# Nanobody design against a TIGR03618 family F420-dependent PPOX class oxidoreductase

Target sequence: MAYSAALEAFLAEPRNVMVAGIRKDGRPHLSPNWFFWDGERFYVSTTRKRVKYAIFRRDPRAELVVDDATGYRYVRVPATTEIREDVGANVSLFRAIREKHGRATPPDDQLAADLLADDRVLLVFTPTAPSSSWTSVGLT

Starting nanobody (both chains numbered sequentially): DVQLVESGGGLVQPGGSLRLSCAASESTSTAAMDAWYRQGPGEQRELVAVIYIKDRPKYADSVKGRFTISRDNAKNMVYLLMSNLRPEDTAVYYCNRNGYAPWGQGTQVTVSS

Computed backbone of the complex, before any changes:
Amino acid sequence: MAYSAALEAFLAEPRNVMVAGIRKDGRPHLSPNWFFWDGERFYVSTTRKRVKYAIFRRDPRAELVVDDATGYRYVRVPATTEIREDVGANVSLFRAIREKHGRATPPDDQLAADLLADDRVLLVFTPTAPSSSWTSVGLT
Amino acid sequence: DVQLVESGGGLVQPGGSLRLSCAASESTSTAAMDAWYRQGPGEQRELVAVIYIKDRPKYADSVKGRFTISRDNAKNMVYLLMSNLRPEDTAVYYCNRNGYAPWGQGTQVTVSS
């Protein structure tokens, strides 16, 4: 099966994703991020001032790891990245990221204004392989 | 801040049907995810069904073909249509939006043998 309820439930919990990118000099860059999984793609909110923005503007190759707090359960996902700069068009995804991590959110117009004021963009990670081929440990 | 209220549970015989409802207190843009979870006696809460932003549903294997998740954005409602119920489906059912942590009280479904 390409997806399982255990995998969907694991990704729906308020966990961080470790996002790996490739720096200009070829060294890895890792950062913990809040994320939302929509059954197809991973979404991460960042600002244009963060190093990961510059990294993924140059090189879309990414590796993602989502684990639990204990490290006994995780999934590793190879992905390619696009950047969506229109916060208003993506307000529902920004909301989902925040709500998953326990933050109440204002109505759409106010949320979009806040995102714009914070100089936010959306990193969109599309897995390069089906979920049946991802590395997963301890799930099910 | 959206509050979700579950209803529609009850006592049914095996093979019966129920429709659960989840009322949302306010409407915003279409939610990126609406889901139903359940928790049986002494068990951990498990994902039963999820519907994503493009109305793409996914189901646990144990309910696939028997349960249908749907939503009506005009009414701010999410539904779970349960058919061919089995004693194993006995649980408190909870709806959830976007993974937002406050869980409601849920609605009890009891399938008696």

All structures and outcomes here were computed by structure prediction, not measured in an assay.

## Design 1: Tyr52Met, Ile53Leu, Asn98His

Taken together, Tyr52Met, Ile53Leu and Asn98His gave far weaker predicted binding than the baseline, the best design so far and here the starting nanobody. No reliable complex emerged. Tyr52 in CDR2 had hydrogen-bonded to target Glu8 and packed against target Asp38 and Gly39. Asn98 in CDR3 had rested on target Ala96 and hydrogen-bonded to target Glu99, while binder Ile53 was peripheral. Disturbing two polar anchors at once was a plausible cause, though neither was isolated.

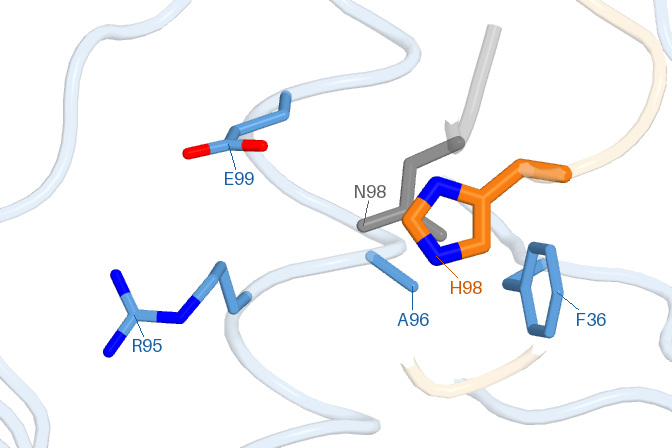
Asn98His near target Phe36, Arg95, Ala96 and Glu99, with the old side chain gray, the new one orange and target residues blue. Each close-up shows one of several predicted models, with close polar atoms joined by dashes; only those that persist from model to model count as bonds in the text.

## Design 2: Tyr52His

The predicted outcome of Tyr52His was a loss of binding. Histidine kept the hydrogen bond to target Glu8 and the packing on target Asp38 and Gly39, and added a bond to the Asp38 backbone. However, binder Lys58 lost its salt bridge to Glu8, and framework Leu47 shifted along the target's first helix. The shorter ring may have met its partners at the expense of the surrounding fit.

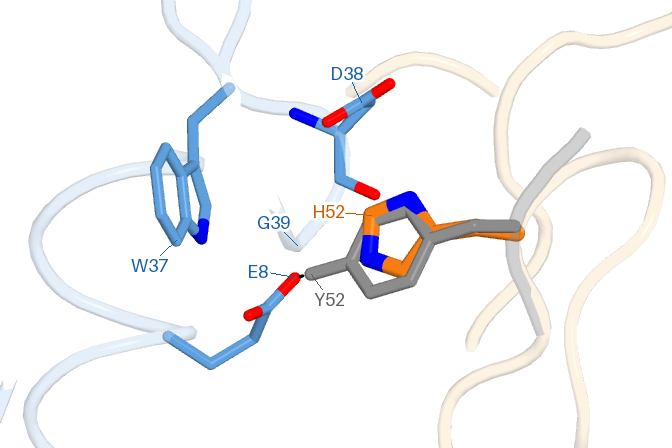
Tyr52His beside target Glu8, Trp37, Asp38 and Gly39.

## Design 3: Arg56Asn, Gly99Gln, Tyr100Asn

Put simply, Arg56Asn, Gly99Gln and Tyr100Asn made the modelled binder stick less tightly. Arg56 in CDR2 had formed salt bridges with target Asp38 and Glu40, which the short, neutral asparagine only grazed. In CDR3, Asn100 gave up the tyrosine's packing on target Glu99, Gly102 and Ala104, while Gln99 gained contact with target Ala12, Phe36 and Lys100. The loss could not be assigned to any one mutation.

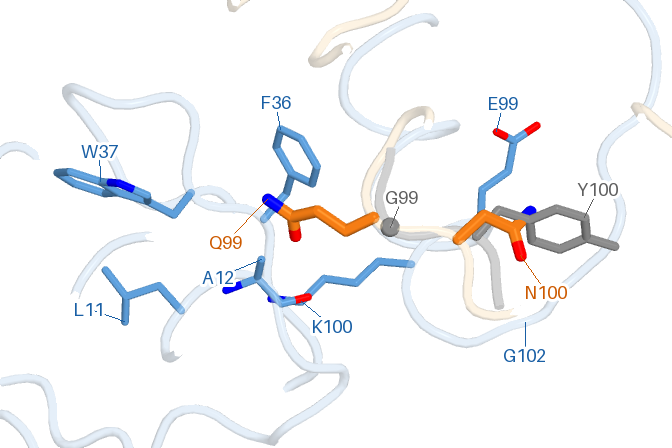
Tyr100Asn and Gly99Gln near target Ala12, Phe36, Glu99 and Lys100.

## Design 4: Thr30Ser, Lys58Arg, Gly99Ala

In terms of predicted binding, Thr30Ser, Lys58Arg and Gly99Ala left the binder on par with the baseline. Ser30 in CDR1 formed hydrogen bonds with target Arg95 and Asp108, and binder Ala99 packed on target Ala12 and Lys100. Arg58 in CDR2 kept the bond to the backbone of target Gly39, but lost the lysine's packing on target Tyr3 and its salt bridge to target Glu8. Gains and losses may have cancelled, and the mutations were not retained.

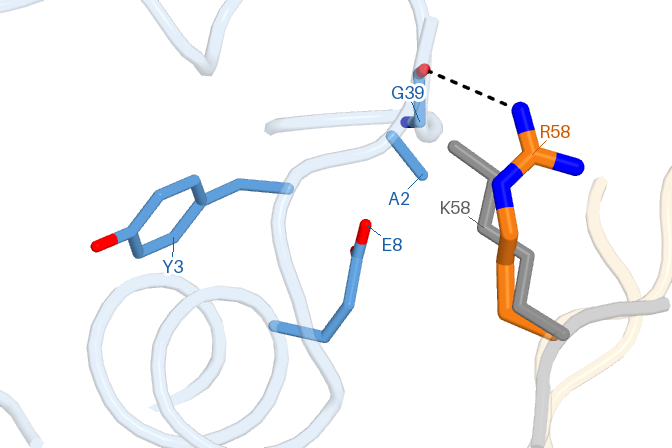
Lys58Arg beside target Tyr3, Glu8 and Gly39.

## Design 5: Arg97Val

In the prediction, Arg97Val appeared to compromise binding severely, leaving no dependable binding mode. Arg97 in CDR3 had only brushed target Glu99, so its direct contacts did not explain the result. It may have supported the loop's shape, or supplied a charge that valine could not.

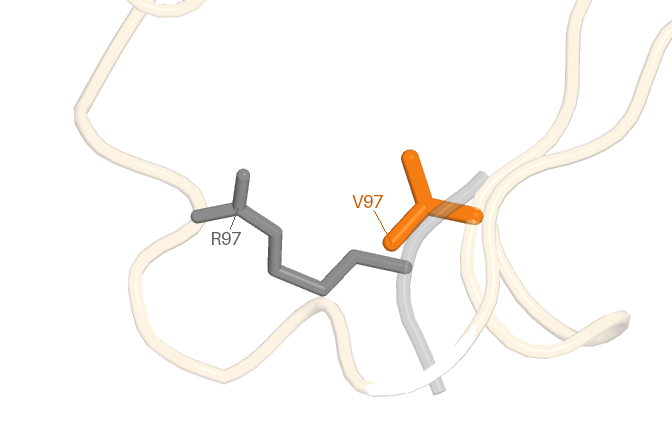
Arg97Val, with no target residue close enough to be drawn.

## Design 6: Tyr52Trp, Arg56Ile, Gly99Ser

Carrying Tyr52Trp, Arg56Ile and Gly99Ser, the binder was predicted to bind far worse than the baseline. Trp52 still hydrogen-bonded to target Glu8 and spread onto target Ala12, Phe36 and Trp37. Ile56 replaced salt bridges to target Asp38 and Glu40 with simple packing, and Ser99 bonded to the Ala12 backbone. The binder shifted, however, so that its Met33 left Phe36 and its Asn98 left target Ala96 and Glu99. Added bulk may have forced the move.

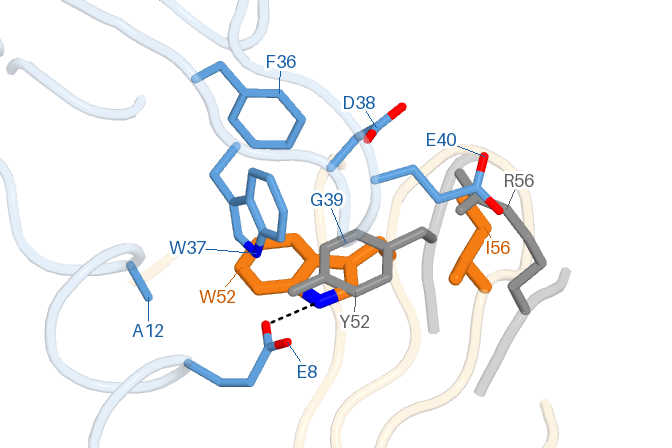
Tyr52Trp and Arg56Ile near target Glu8, Phe36, Asp38 and Glu40.

## Design 7: Met33Arg

Taken alone, Met33Arg gave tighter predicted binding than the baseline. Both side chains packed from CDR1 onto Phe36, in a strand of the target. Arginine can lie against an aromatic ring, and its charge might have suited the acidic surroundings, but no new contact explained the gain. This design became the baseline.

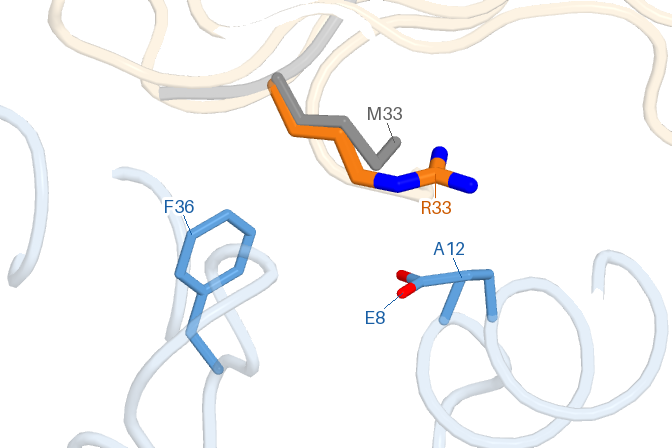
Met33Arg beside target Glu8, Ala12 and Phe36.

## Design 8: Thr28His, Thr30Gln, Ala32Trp

The predicted outcome of Thr28His, Thr30Gln and Ala32Trp was a large loss, with no credible placement on the target. In CDR1, Thr28 had packed on target Pro107, Thr30 had skimmed target Ser92, and Ala32 had sat against target Phe36. A tryptophan might not have fitted where a methyl group already touched the target, although all three side chains grew.

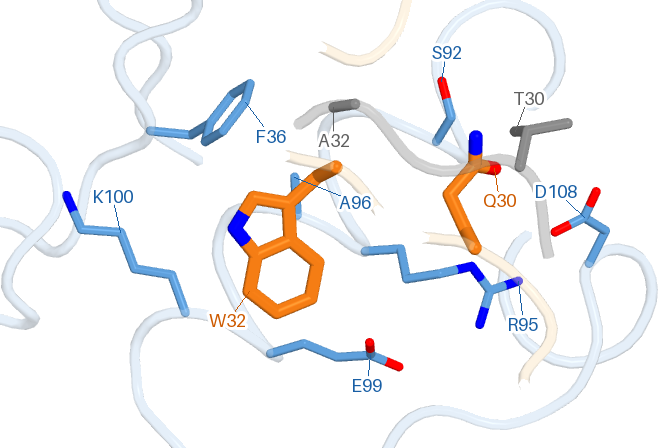
Ala32Trp and Thr30Gln near target Phe36, Ser92, Arg95 and Ala96.

## Design 9: Asp34Leu, Ile53Leu, Tyr100Gly

Asp34Leu, Ile53Leu and Tyr100Gly made the modelled binder stick more tightly. None of the new residues made substantial contact. Position 34 in CDR1 had no lasting partner on the target, Leu53 just reached target Ser92, and Gly100 surrendered the tyrosine's packing on target Glu99 and Gly102.

The gains lay elsewhere. Binder Arg33 now packed on target Ala12, and binder Arg97 formed a salt bridge with target Glu99, despite nearing the like charge of target Arg95. Binder Arg56 meanwhile lost contacts with target Asp38 and Glu40. Removing a charge and a bulky ring may have let the loops settle differently, but no mutation could be credited alone. All three joined Arg33 in the new baseline.

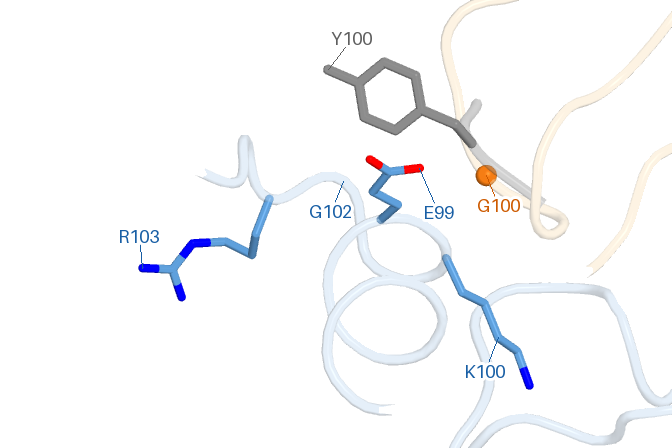
Tyr100Gly near target Glu99, Lys100, Gly102 and Arg103.

## Design 10: Tyr52Ile

In terms of predicted binding, Tyr52Ile made the binder far inferior to the baseline. Isoleucine packed on target Asp38 and Glu40 but could not hydrogen-bond to target Glu8, which paired with binder Tyr37 instead. The binder moved, separating its Ser29, Arg33 and Leu47 from target Arg95, Ala12 and Ala5, respectively. This suggested that Tyr52 helped to position the whole interface.

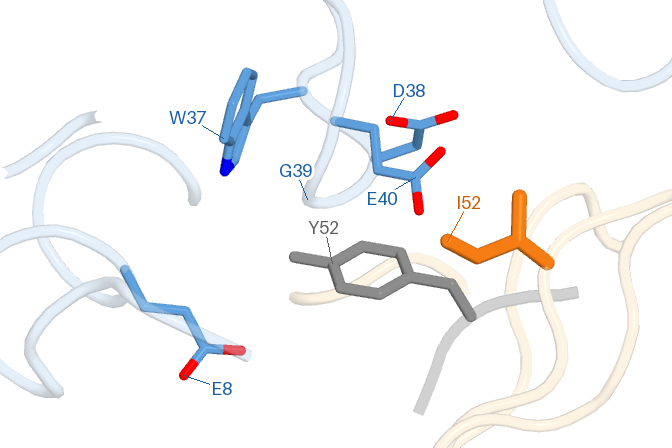
Tyr52Ile beside target Glu8, Asp38, Gly39 and Glu40.

## Design 11: Ala101Arg

In the prediction, Ala101Arg appeared to be neutral for binding. The CDR3 alanine had scarcely met target Glu99, whereas arginine reached a target loop, forming a salt bridge with Glu13 and packing on Pro14. Such a pair at the rim may only repay the cost of shedding water and ordering a long side chain. Ala101 was kept.

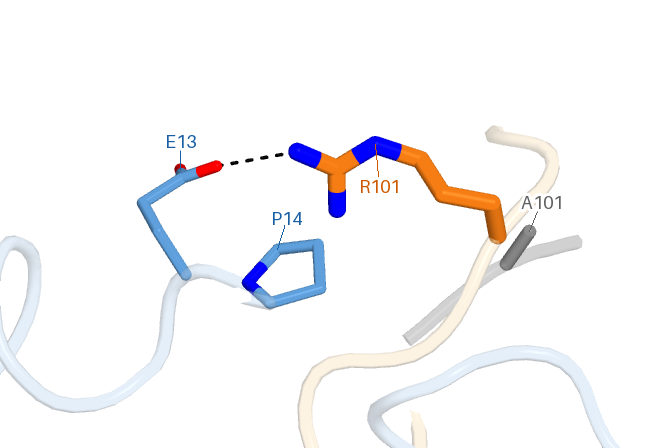
Ala101Arg beside target Glu13 and Pro14.

## Design 12: Ser29Pro, Tyr52Ser, Leu53Arg

Carrying Ser29Pro, Tyr52Ser and Leu53Arg, the binder was expected to bind far worse, and no convincing complex was found. Ser29 had packed on target Arg95, and Leu53 had lain at the fringe near target Ser92. Serine at 52 offered a hydroxyl, but probably lacked the reach to engage target Glu8 while covering target Asp38 and Gly39. The restrictive proline or the added charge could also have contributed.

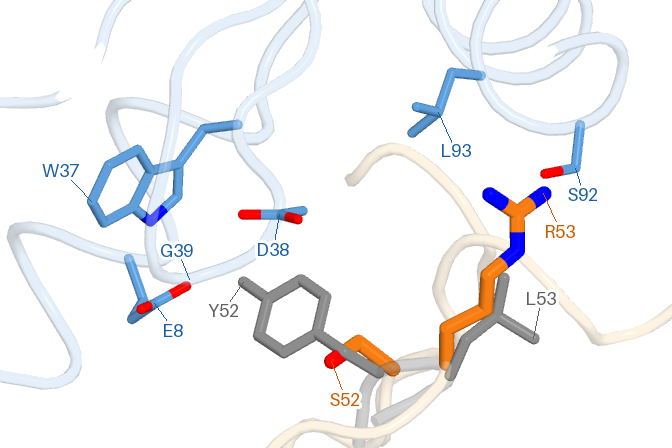
Tyr52Ser and Leu53Arg, overlaid on the baseline pose, near target Glu8, Asp38, Gly39 and Ser92.

## Design 13: Ser29Thr, Tyr52Phe, Arg97Glu

As a set, Ser29Thr, Tyr52Phe and Arg97Glu gave far weaker predicted binding than the baseline. Thr29 preserved the packing on target Arg95. Phe52 packed on target Phe36, Asp38 and Gly39 but had no hydroxyl for target Glu8. Charge reversal at 97 removed the salt bridge to target Glu99, and binder Asn98 also lost its hold on target Ala96 and Glu99. Polar links to two target helices thus vanished together, and either loss might have mattered.

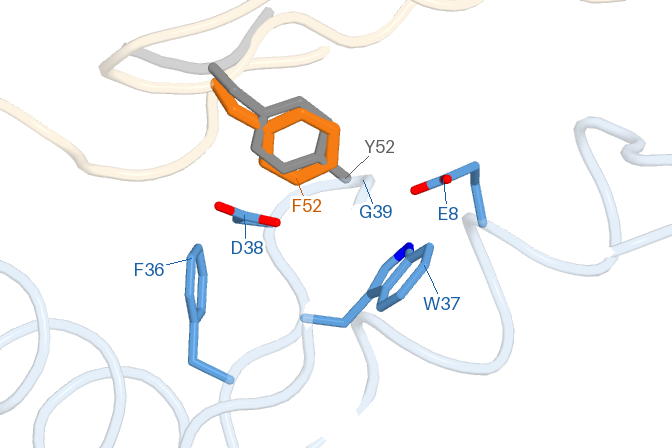
Tyr52Phe beside target Glu8, Phe36, Asp38 and Gly39.

## Design 14: Tyr52His

The predicted outcome of Tyr52His on the current baseline was a loss, as in Design 2. Histidine again hydrogen-bonded to target Glu8 and the backbone of target Asp38, but no longer packed on target Gly39. It cost less than isoleucine had, suggesting that a hydrogen-bonding ring supplied part of what was needed and tyrosine's length the rest.

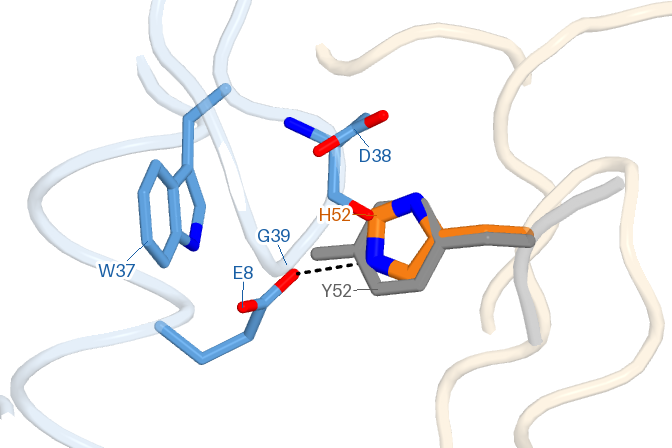
Tyr52His with target Glu8, Trp37, Asp38 and Gly39.

## Design 15: Thr30Ile, Leu53Pro, Gly99Tyr

Thr30Ile, Leu53Pro and Gly99Tyr made the modelled binder stick much less tightly. Ile30 and Pro53 stayed marginal to the interface. Where glycine had made only glancing contact, Tyr99 packed on target Glu8, Ala12, Phe36 and Lys100, and hydrogen-bonded to Glu8 and the backbone of target Trp37. Yet binder Ser29, Arg33 and Lys58 lost their respective contacts with target Arg95, Ala12 and Gly39. The ring may have wedged the partners apart, or proline may have distorted CDR2.

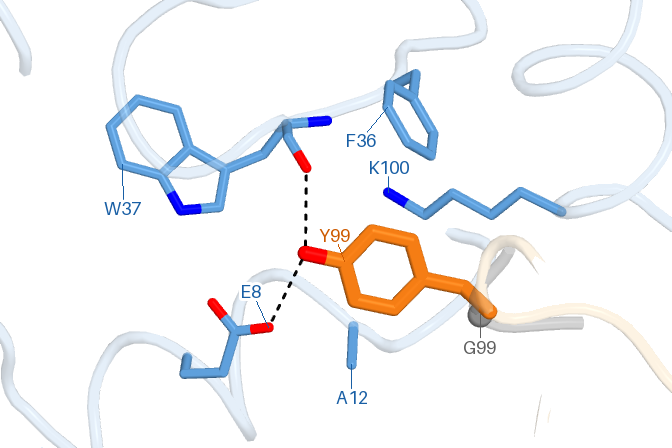
Gly99Tyr among target Glu8, Ala12, Phe36, Trp37 and Lys100.

## Design 16: Leu53Phe, Asn98Leu, Ala101Ser

In terms of predicted binding, Leu53Phe, Asn98Leu and Ala101Ser made the binder far inferior, with no trustworthy docked structure. Binder positions 53 and 101 had contributed little contact. Asn98 had packed on target Ala96 and hydrogen-bonded to target Glu99, a bond that leucine's side chain could not make. This was the likeliest cause, but as in Design 1, position 98 was not changed alone.

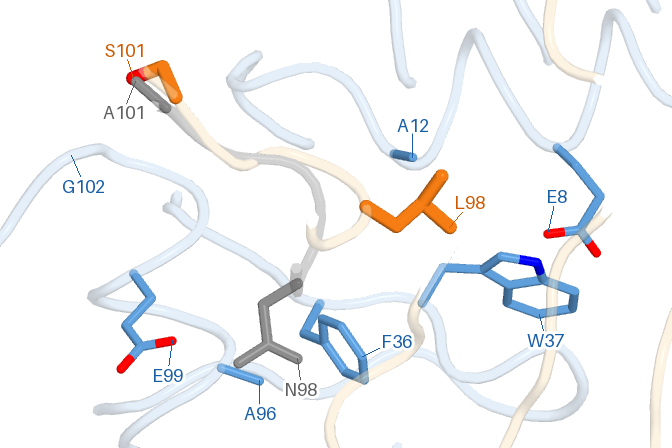
Asn98Leu and Ala101Ser, overlaid on the baseline pose, near target Phe36, Ala96 and Glu99.

## Design 17: Arg33Met

In the prediction, the reversion Arg33Met appeared to be neutral for binding. Methionine packed on target Ala12 and Phe36 just as arginine had, and binder Arg56 regained a bond to the backbone of target Asp38 and a salt bridge with target Glu40. The advantage of arginine in Design 7 therefore seemed to depend on the surrounding sequence. Arg33 was kept.

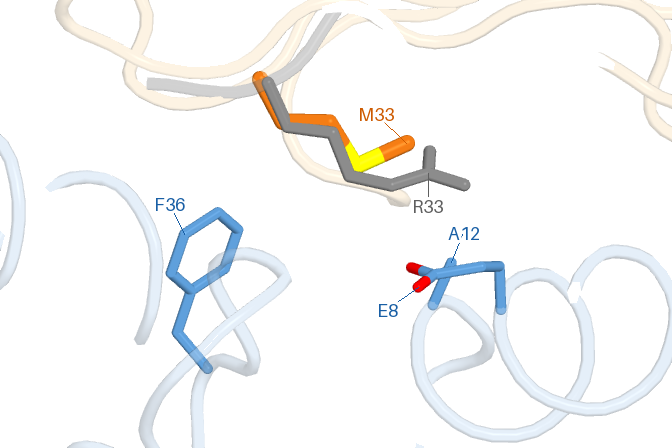
Arg33Met with target Glu8, Ala12 and Phe36.

## The resulting binder and what the target favored

Design 9 was the best overall. With Met33Arg, Asp34Leu, Ile53Leu and Tyr100Gly, it had a confidently modelled interface and far better predicted binding than the starting nanobody.

Final sequence: DVQLVESGGGLVQPGGSLRLSCAASESTSTAARLAWYRQGPGEQRELVAVIYLKDRPKYADSVKGRFTISRDNAKNMVYLLMSNLRPEDTAVYYCNRNGGAPWGQGTQVTVSS

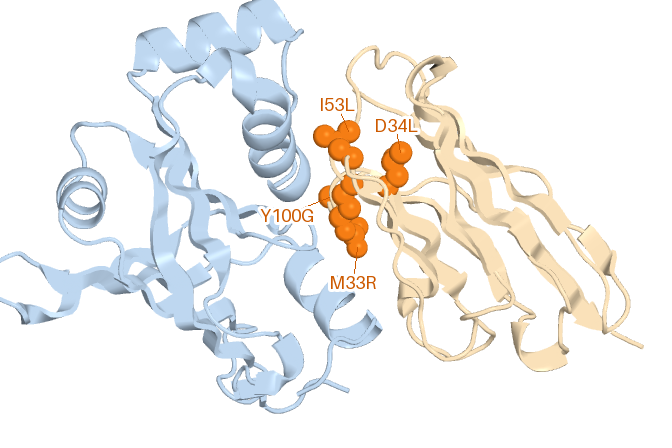
The final complex, with the target pale blue, the binder pale orange and side chains that differ from the start as orange spheres.

The predictions favored a binder that bridged two target helices and the surface around target Phe36. On one side, they favored tyrosine at binder position 52, a ring long enough to hydrogen-bond to target Glu8 while covering target Asp38 and Gly39. Every design that replaced it fared worse. Binder Lys58 supported it through target Tyr3, Glu8 and Gly39, and binder Leu47 offered a nonpolar surface to target Ala5, Glu8 and Ala9.

In the middle, the favored designs placed a small Ala32 and a long, flexible arginine or methionine at 33 against target Phe36. On the other side, they paired the positive Arg97 and polar Asn98 with target Glu99, and rested Ser29 on target Arg95. Binder Tyr100 and the salt bridges of Arg56 appeared dispensable.

The predictions argued against stripping polar groups from binder positions 52 and 97 and, on evidence from combined mutations only, against replacing Asn98 or adding bulk at 32 or 99. They favored a fit that preserved the contacts with both target helices over one that merely added contacts.